Client: My target is an Arc-type ribbon-helix-helix protein from Trichococcus, or possibly one domain of it: MYANNKVEIRVSGVSHSLKKELFRIVEQKQKALGTKRYSLSDLVVEVLEDYIGESYREEAQQEQREFMGAVAKEVAKIDAIDQKGNLLIQSLNANTGTLQKVLNEL

The starting design is a 72-residue minibinder: MSKKSKKSRAERRRRRKERLKKALKKQVKESTKNLEKFLKQQSGSSDPDDESLKRIARLMKKENKRILRRLR

Co-folded model of the target and the binder:
């Protein structure tokens, strides 16, 4: 029951041109999918989920920039980096690539 | 063919995301274990350069915790 808890949202103030464009996109997706079961509600949910995901991604990127800034500050204090320090920096680069994959795929 | 292709494409995307998520979790957890080992090995050093490296390792552990929360 709670795991499948879907709600209704009412939106007013939709302009004629926006409504026309939304239905045009719905028709395009229906044609591409070969079904009329794809609805305006499906489109709106997809757009809202994409928007929320983009906001989540922006937050993660800001956190990563702050982290990298803190790391750069510590790196600037090092007079001589040895092999263990180089290996640590290499794993930092690998983690950065991992996070980028998460943000691009999710 | 097109009726199965819709379902198969959605299922392939979902499976790809799950495989990617599992691989990333494994990589981050392994990185954390290596950072913990590094910090243990360097616990006796008071060299200023080693202190900076230890602070970097602690920052990386904190970042790894945030990444794991996002991968939930």
């Amino acid at each position: 029951m709670y795991a499948n808890n879907k709600v209704e949202i009412r939106v007013s103030g939709v302009s004629h041109s926006l409504k026309k464009e939304l239905f045009r996109i719905v028709e395009q997706k229906q044609k591409a999918l070969g079904t009329k079961r794809y609805s305006l509600s499906d489109l709106v949910v997809e757009v809202l989920e994409d928007y929320i995901g983009e906001s989540y991604r922006e937050e993660a990127q800001q956190e990563q920039r702050e982290f990298m800034g803190a790391v750069a500050k510590e790196v600037a204090k090092i007079d001589a980096i040895d092999q263990k320090g180089n290996l640590l920096i290499q794993s930092l680069n690998a983690n950065t690539g991992t996070l980028q994959k998460v943000l691009n795929e999710l | 063919m097109s009726k199965k292709s819709k379902k198969s494409r959605a299922e392939r995307r979902r499976r790809r995301k799950e495989r990617l998520k599992k691989a990333l979790k494994k990589q981050v957890k392994e990185s954390t274990k290596n950072l913990e080992k590094f910090l243990k090995q360097q616990s006796g050093s008071s060299d200023p350069d080693d202190e900076s490296l230890k602070r970097i390792a602690r920052l990386m552990k904190k970042e790894n915790k945030r990444i794991l929360r996002r991968l939930r």

How does it sit?

Consultant: It uses two helices. Along the first, binder L20 meets target E105, Q27 and S31 hydrogen-bond to target T98 and N95, and F38 rests against target K84 and L88. Along the second, binder L53, I56, L59 and M60 cover a largely hydrophobic surface around target F67 and L88, flanked by salt bridges to target E74 and E63. All structures and effects here come from comparing computer predictions, not from measurements. Each candidate is judged against the baseline, the best design so far.

Client: What does R70A do, near the end of the second helix?

Consultant: It is predicted to be damaging. Arginine lies against target Y56 and A60 and pairs with target E63, while alanine makes no lasting contact. Binder R66 picks up the salt bridge, so the lost packing may be what matters.

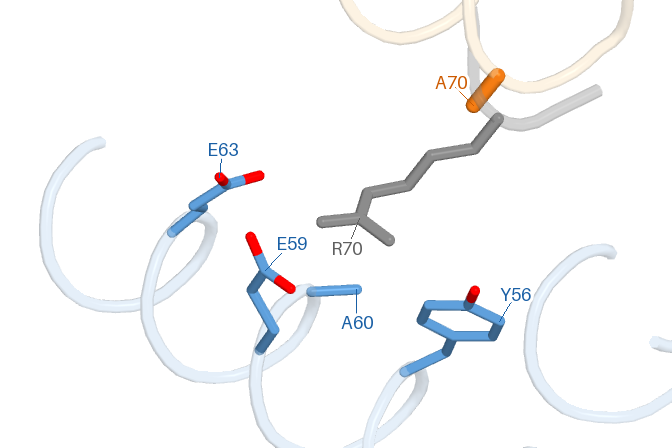
R70A is shown near target Y56, A60 and E63, with the old side chain gray, the new one orange and target residues blue. In every panel, a dashed line is a polar contact in that particular model; the description keeps to bonds found in a majority of the models.

Client: And D49R, early in that helix?

Consultant: Computed binding goes down sharply. Aspartate hydrogen-bonds to the backbone of target D79 and A80, despite the like charge on D79. Arginine might seem suited to this acidic loop, but the binder cannot be placed reliably, leaving the cause unclear.

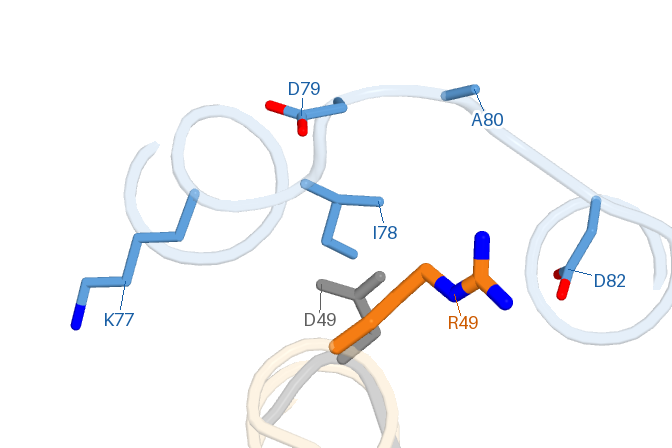
D49R is shown beside target I78, D79, A80 and D82.

Client: What about V28Y in the first helix, together with D49Y?

Consultant: The pair is predicted to be advantageous and becomes the baseline. Valine only grazes target T98, whereas Y28 lies against target N95 and hydrogen-bonds to its backbone. Y49 fits against target I78, I81 and D82, hydrogen-bonding to D82 and removing a negative charge beside the acidic loop. This comparison cannot divide the credit.

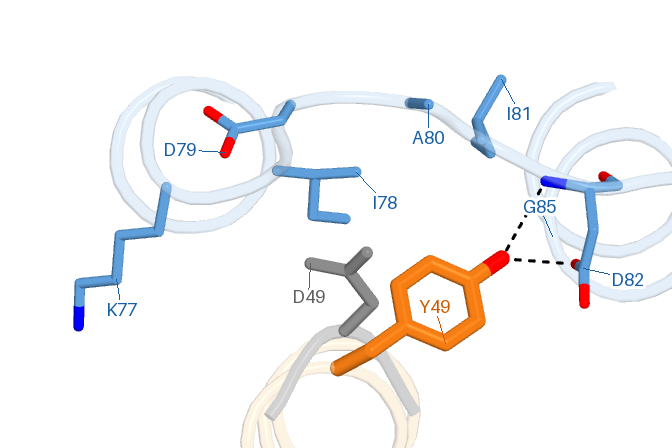
D49Y is shown with target I78, D79, I81 and D82.

Client: How do R16Q and A57V, one in each helix, fare?

Consultant: They bring a large predicted loss. Glutamine gives up the salt bridge from binder R16 to target E105, while valine presses on target L88, which alanine only brushes. Lost charge pairing, crowding or both could be responsible.

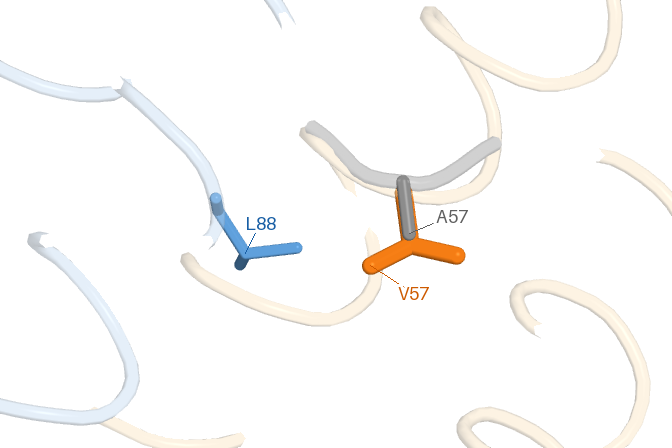
A57V is shown next to target L88.

Client: Suppose the change is Y28F?

Consultant: That is predicted to diminish binding. The ring still meets target N95, but without the hydroxyl its backbone hydrogen bond disappears. Binder L24 and Q27 also lose contacts with target L99 and A94, suggesting that the hydroxyl helps seat the first helix.

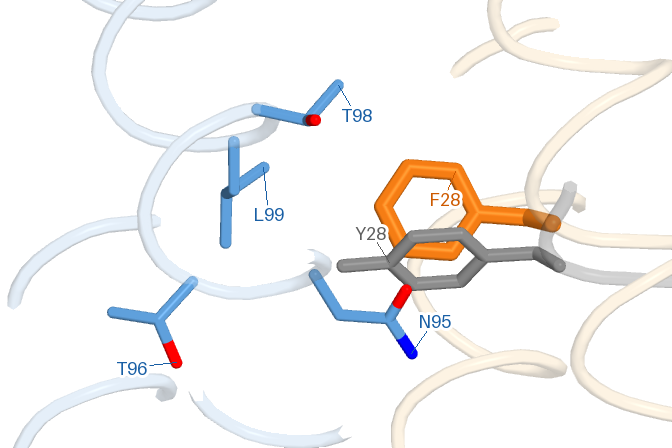
Y28F is shown among target N95, T96, T98 and L99.

Client: What happens with M60F, midway along the second helix?

Consultant: It is predicted to be severely damaging. Methionine nestles among target F67, L88, S91 and L92, and with phenylalanine no dependable arrangement emerges. A flexible chain probably fits this space where a rigid ring cannot.

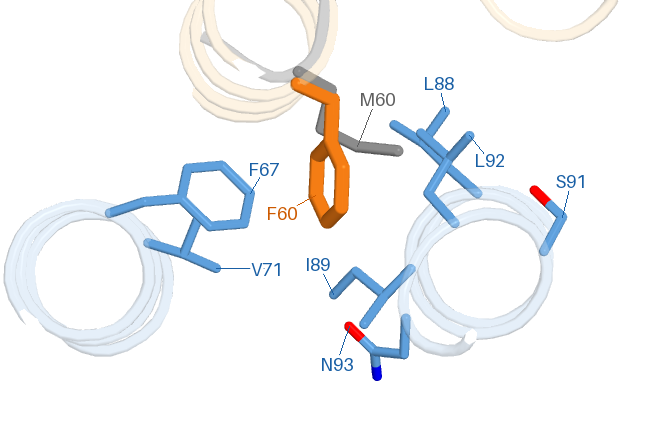
M60F is shown amid target F67, L88, S91 and L92.

Client: And F38Y in the first helix?

Consultant: Computed binding goes down. Phenylalanine contacts target L88, while tyrosine leans on target K84 instead. The added hydroxyl may draw the ring away from the hydrophobic patch.

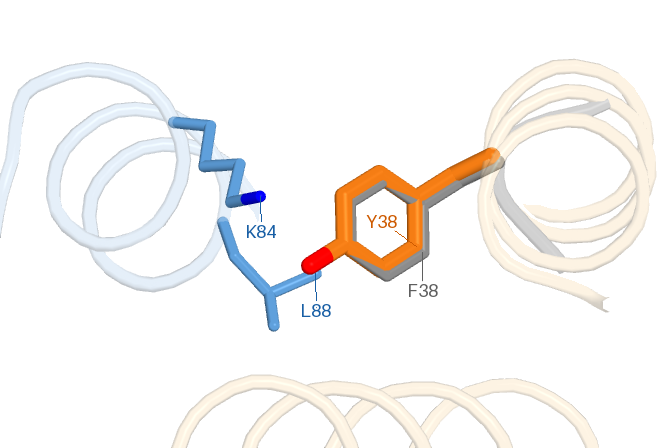
F38Y is shown with target K84 and L88.

Client: What of A57K with R70E, both in the second helix?

Consultant: The predicted loss is large, and the binder's placement becomes uncertain. Lysine puts a long, charged chain where alanine sits beside target L88. Glutamate reverses a charge that pairs with target E59 and E63. Either could plausibly disrupt the interface.

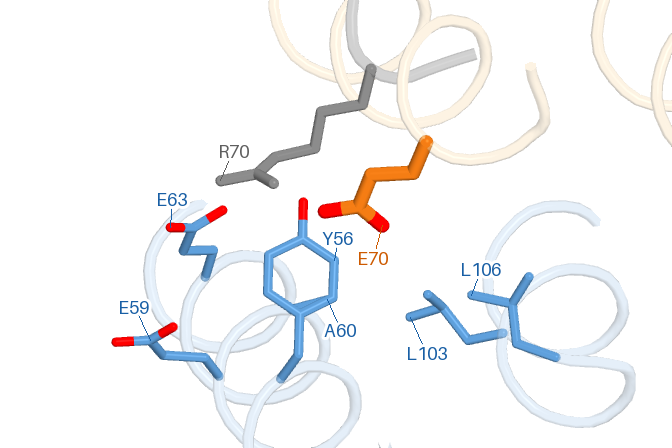
R70E is shown near target Y56, E59, A60 and E63.

Client: How about S52V with R66W, along the same helix?

Consultant: Together they are predicted to diminish binding greatly. In the baseline, serine touches target I78 and arginine touches target E63. Both replacements are bulkier and more hydrophobic, but without a trustworthy complex neither can be singled out.

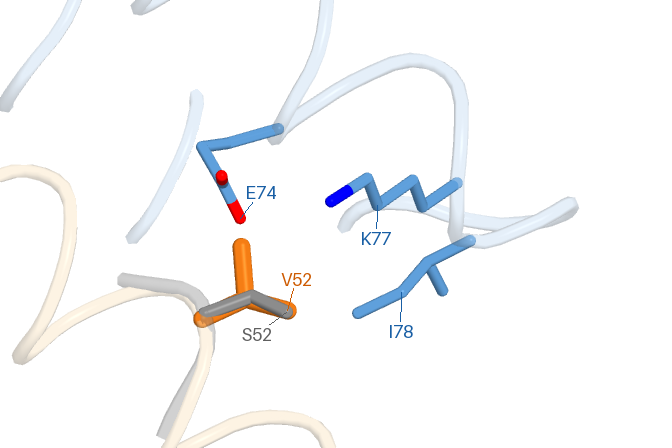
S52V is shown beside target E74, K77 and I78.

Client: What does S31R do in the first helix?

Consultant: Computed binding falls steeply. Serine hydrogen-bonds to target N95, and the arginine candidate finds no convincing fit. There may be room here only for a small side chain.

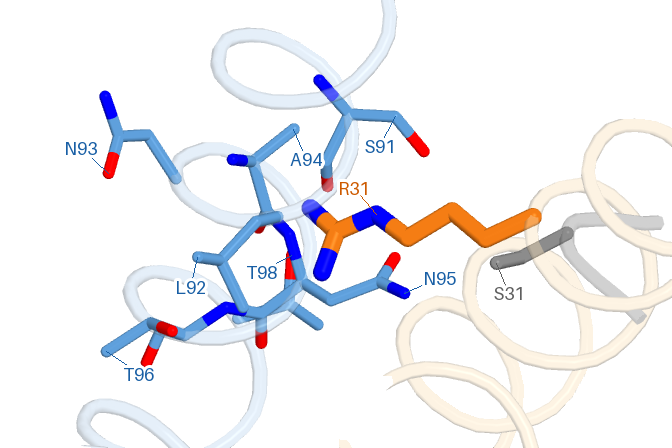
S31R, laid onto the earlier design's pose, is shown near target S91, A94, N95 and T98.

Client: And I56A with L71F in the second helix?

Consultant: That candidate is predicted to be highly damaging, with no reliable bound structure. Isoleucine contacts target E74 and L88, while binder L71 has no consistent partner in the baseline. Alanine may leave a cavity, though the added ring could also interfere.

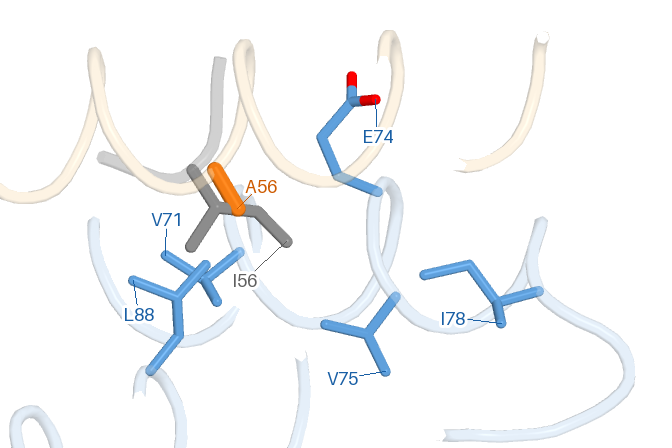
I56A is shown among target V71, E74, V75 and L88.

Client: What about K17R in the first helix?

Consultant: It is predicted to boost binding and joins the baseline. Lysine only skims target E105 and L106, whereas arginine settles against E105. Its broader, positively charged tip may suit that acidic residue better.

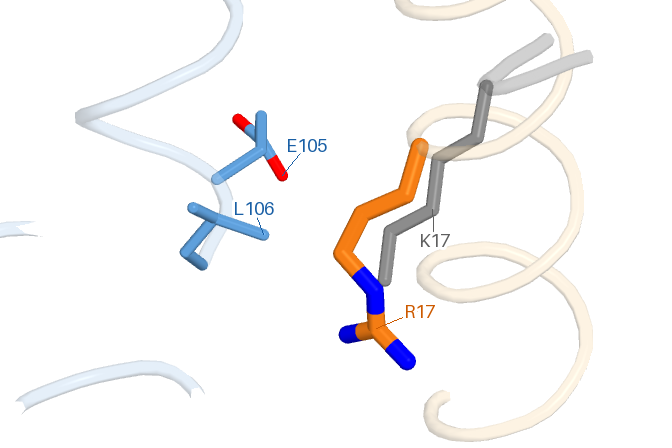
K17R is shown beside target E105 and L106.

Client: How do L53A and R66K fare in the second helix?

Consultant: They give a large predicted loss and no well-defined complex. Leucine covers target K84, G85 and L88, and arginine lies along target E63. Stripping away leucine's bulk looks the more drastic change, but the two are not separated here.

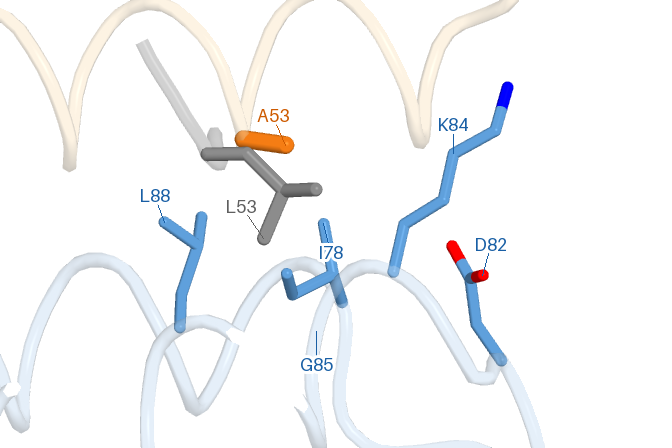
L53A is shown with target K84, G85 and L88.

Client: What if Y49D restores the original aspartate?

Consultant: Computed binding goes down a long way. Aspartate regains hydrogen bonds to the backbone of target D79 and A80 and pairs with target K84. However, it loses tyrosine's contacts with target I81 and D82 and brings like charge back beside D79. This single change supports a contribution from Y49 in its own right.

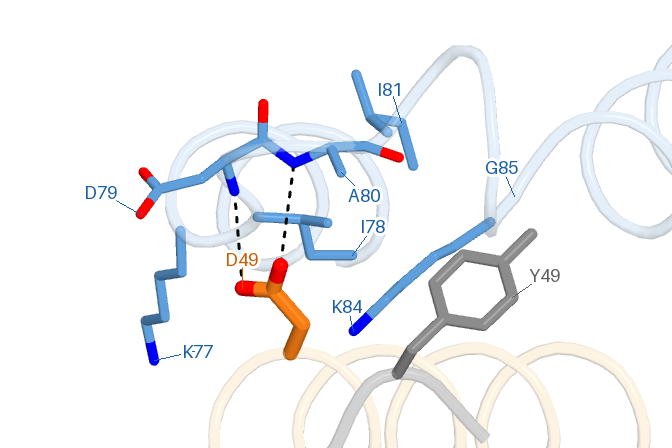
Y49D is shown near target I78, D79, A80, I81 and K84.

Client: And L53F by itself?

Consultant: It is predicted to be very damaging, leaving the binder without a clear position. Leucine lies close against the target helix at K84, G85 and L88, where an aromatic ring is probably too large or the wrong shape.

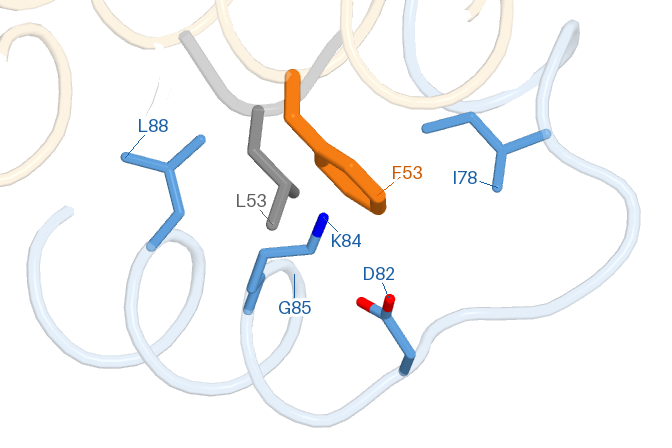
L53F is shown beside target I78, K84, G85 and L88.

Client: What does E63H do in the binder's second helix?

Consultant: It is predicted to be tolerated, with about the same result, so the baseline stays. Glutamate touches target F67. Histidine keeps that contact and adds packing and hydrogen bonds with target E63 and Q64, but these bring no evident benefit here.

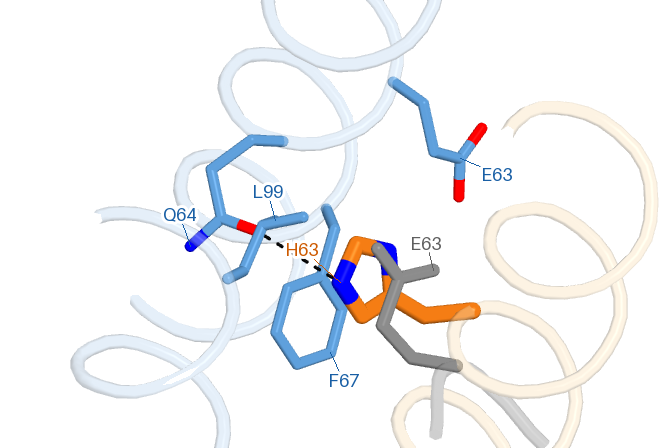
Binder E63H is shown with target E63, Q64 and F67.

Client: How about Q27R in the first helix, combined with Y49D?

Consultant: This is a predicted loss. Arginine keeps a hydrogen bond to target T98 but drops glutamine's bonds to target A94 and N95, and aspartate again gives up target I81 and D82. The contacts do not explain why the setback is smaller than with Y49D alone.

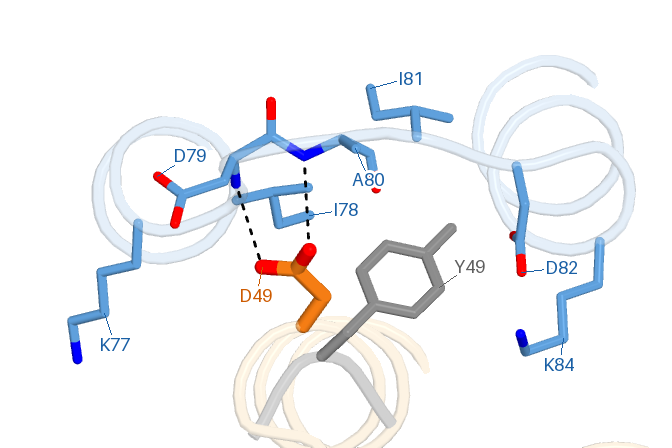
Y49D is shown among target I78, D79, A80, I81 and D82.

Client: What happens with R70M?

Consultant: Computed binding is essentially unchanged, and the baseline stands. Methionine loses the salt bridges to target E59 and E63 but still reaches target A60. Given the earlier alanine result, length seems to matter more than positive charge. Binder E63 now sits near the like-charged target E63.

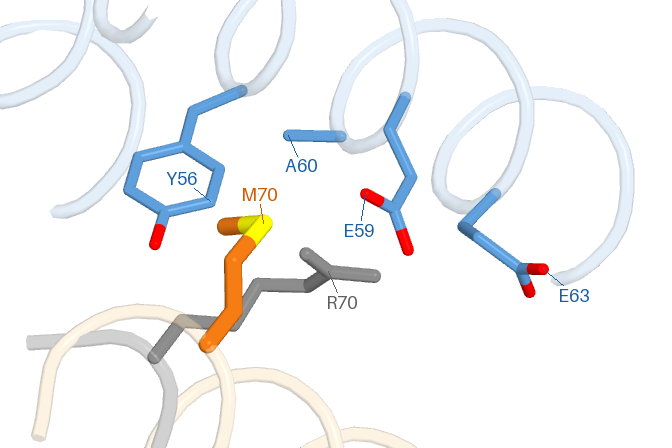
R70M is shown near target Y56, E59, A60 and E63.

Client: And E63H together with R70M?

Consultant: The combination is a predicted gain and becomes the baseline. Histidine again hydrogen-bonds to target E63 and Q64, methionine spreads across target E59, A60 and E63, and binder I67 gains contact with target A60 and E63. Neither change helps alone. Histidine plausibly removes the repulsion left when arginine goes, letting this end of the helix pack more closely.

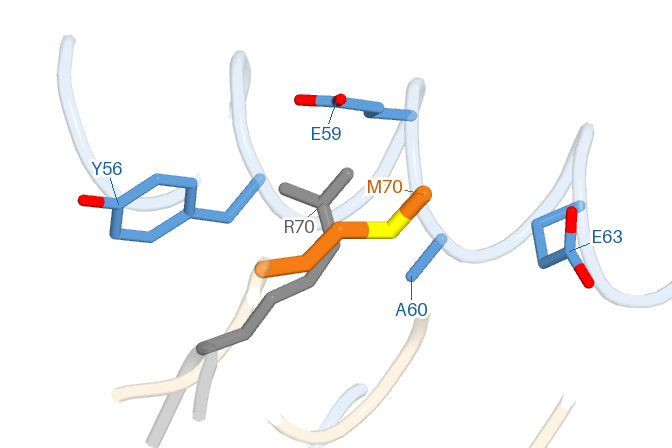
R70M, in the paired candidate, is shown with target Y56, E59, A60 and E63.

Client: Which design comes out best overall?

Consultant: The one carrying K17R, V28Y, D49Y, E63H and R70M. Its predicted gain over the start is large, and its interface is modelled with confidence. Its sequence is: MSKKSKKSRAERRRRRRERLKKALKKQYKESTKNLEKFLKQQSGSSDPYDESLKRIARLMKKHNKRILRMLR

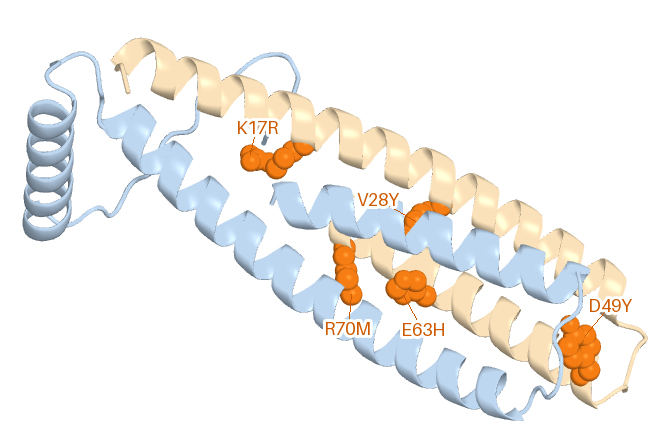
The whole final complex is shown with the target pale blue, the binder pale orange and side chains that differ from the start as orange spheres.

Client: So what does this target want from a binder?

Consultant: The predictions favor a closely fitted hydrophobic center around target F67 and L88. Keep binder L53 and M60, an unhydroxylated ring at F38, and probably I56, although its evidence comes from a paired change.

Around that center, they favor tyrosines that both pack and hydrogen-bond: binder Y28 at target N95, and binder Y49 at the target loop from I78 to D82. A small polar residue suits binder position 31, and arginine at 17 suits target E105. Facing the target's acidic E59 and E63, binder H63 and M70 are favored as a pair.

Avoid phenylalanine at binder positions 53 and 60, alanine at 70, arginine at 31, and either arginine or aspartate at 49. Even on this target's acidic patches, the predictions often favor a well-fitted neutral side chain over an opposite charge.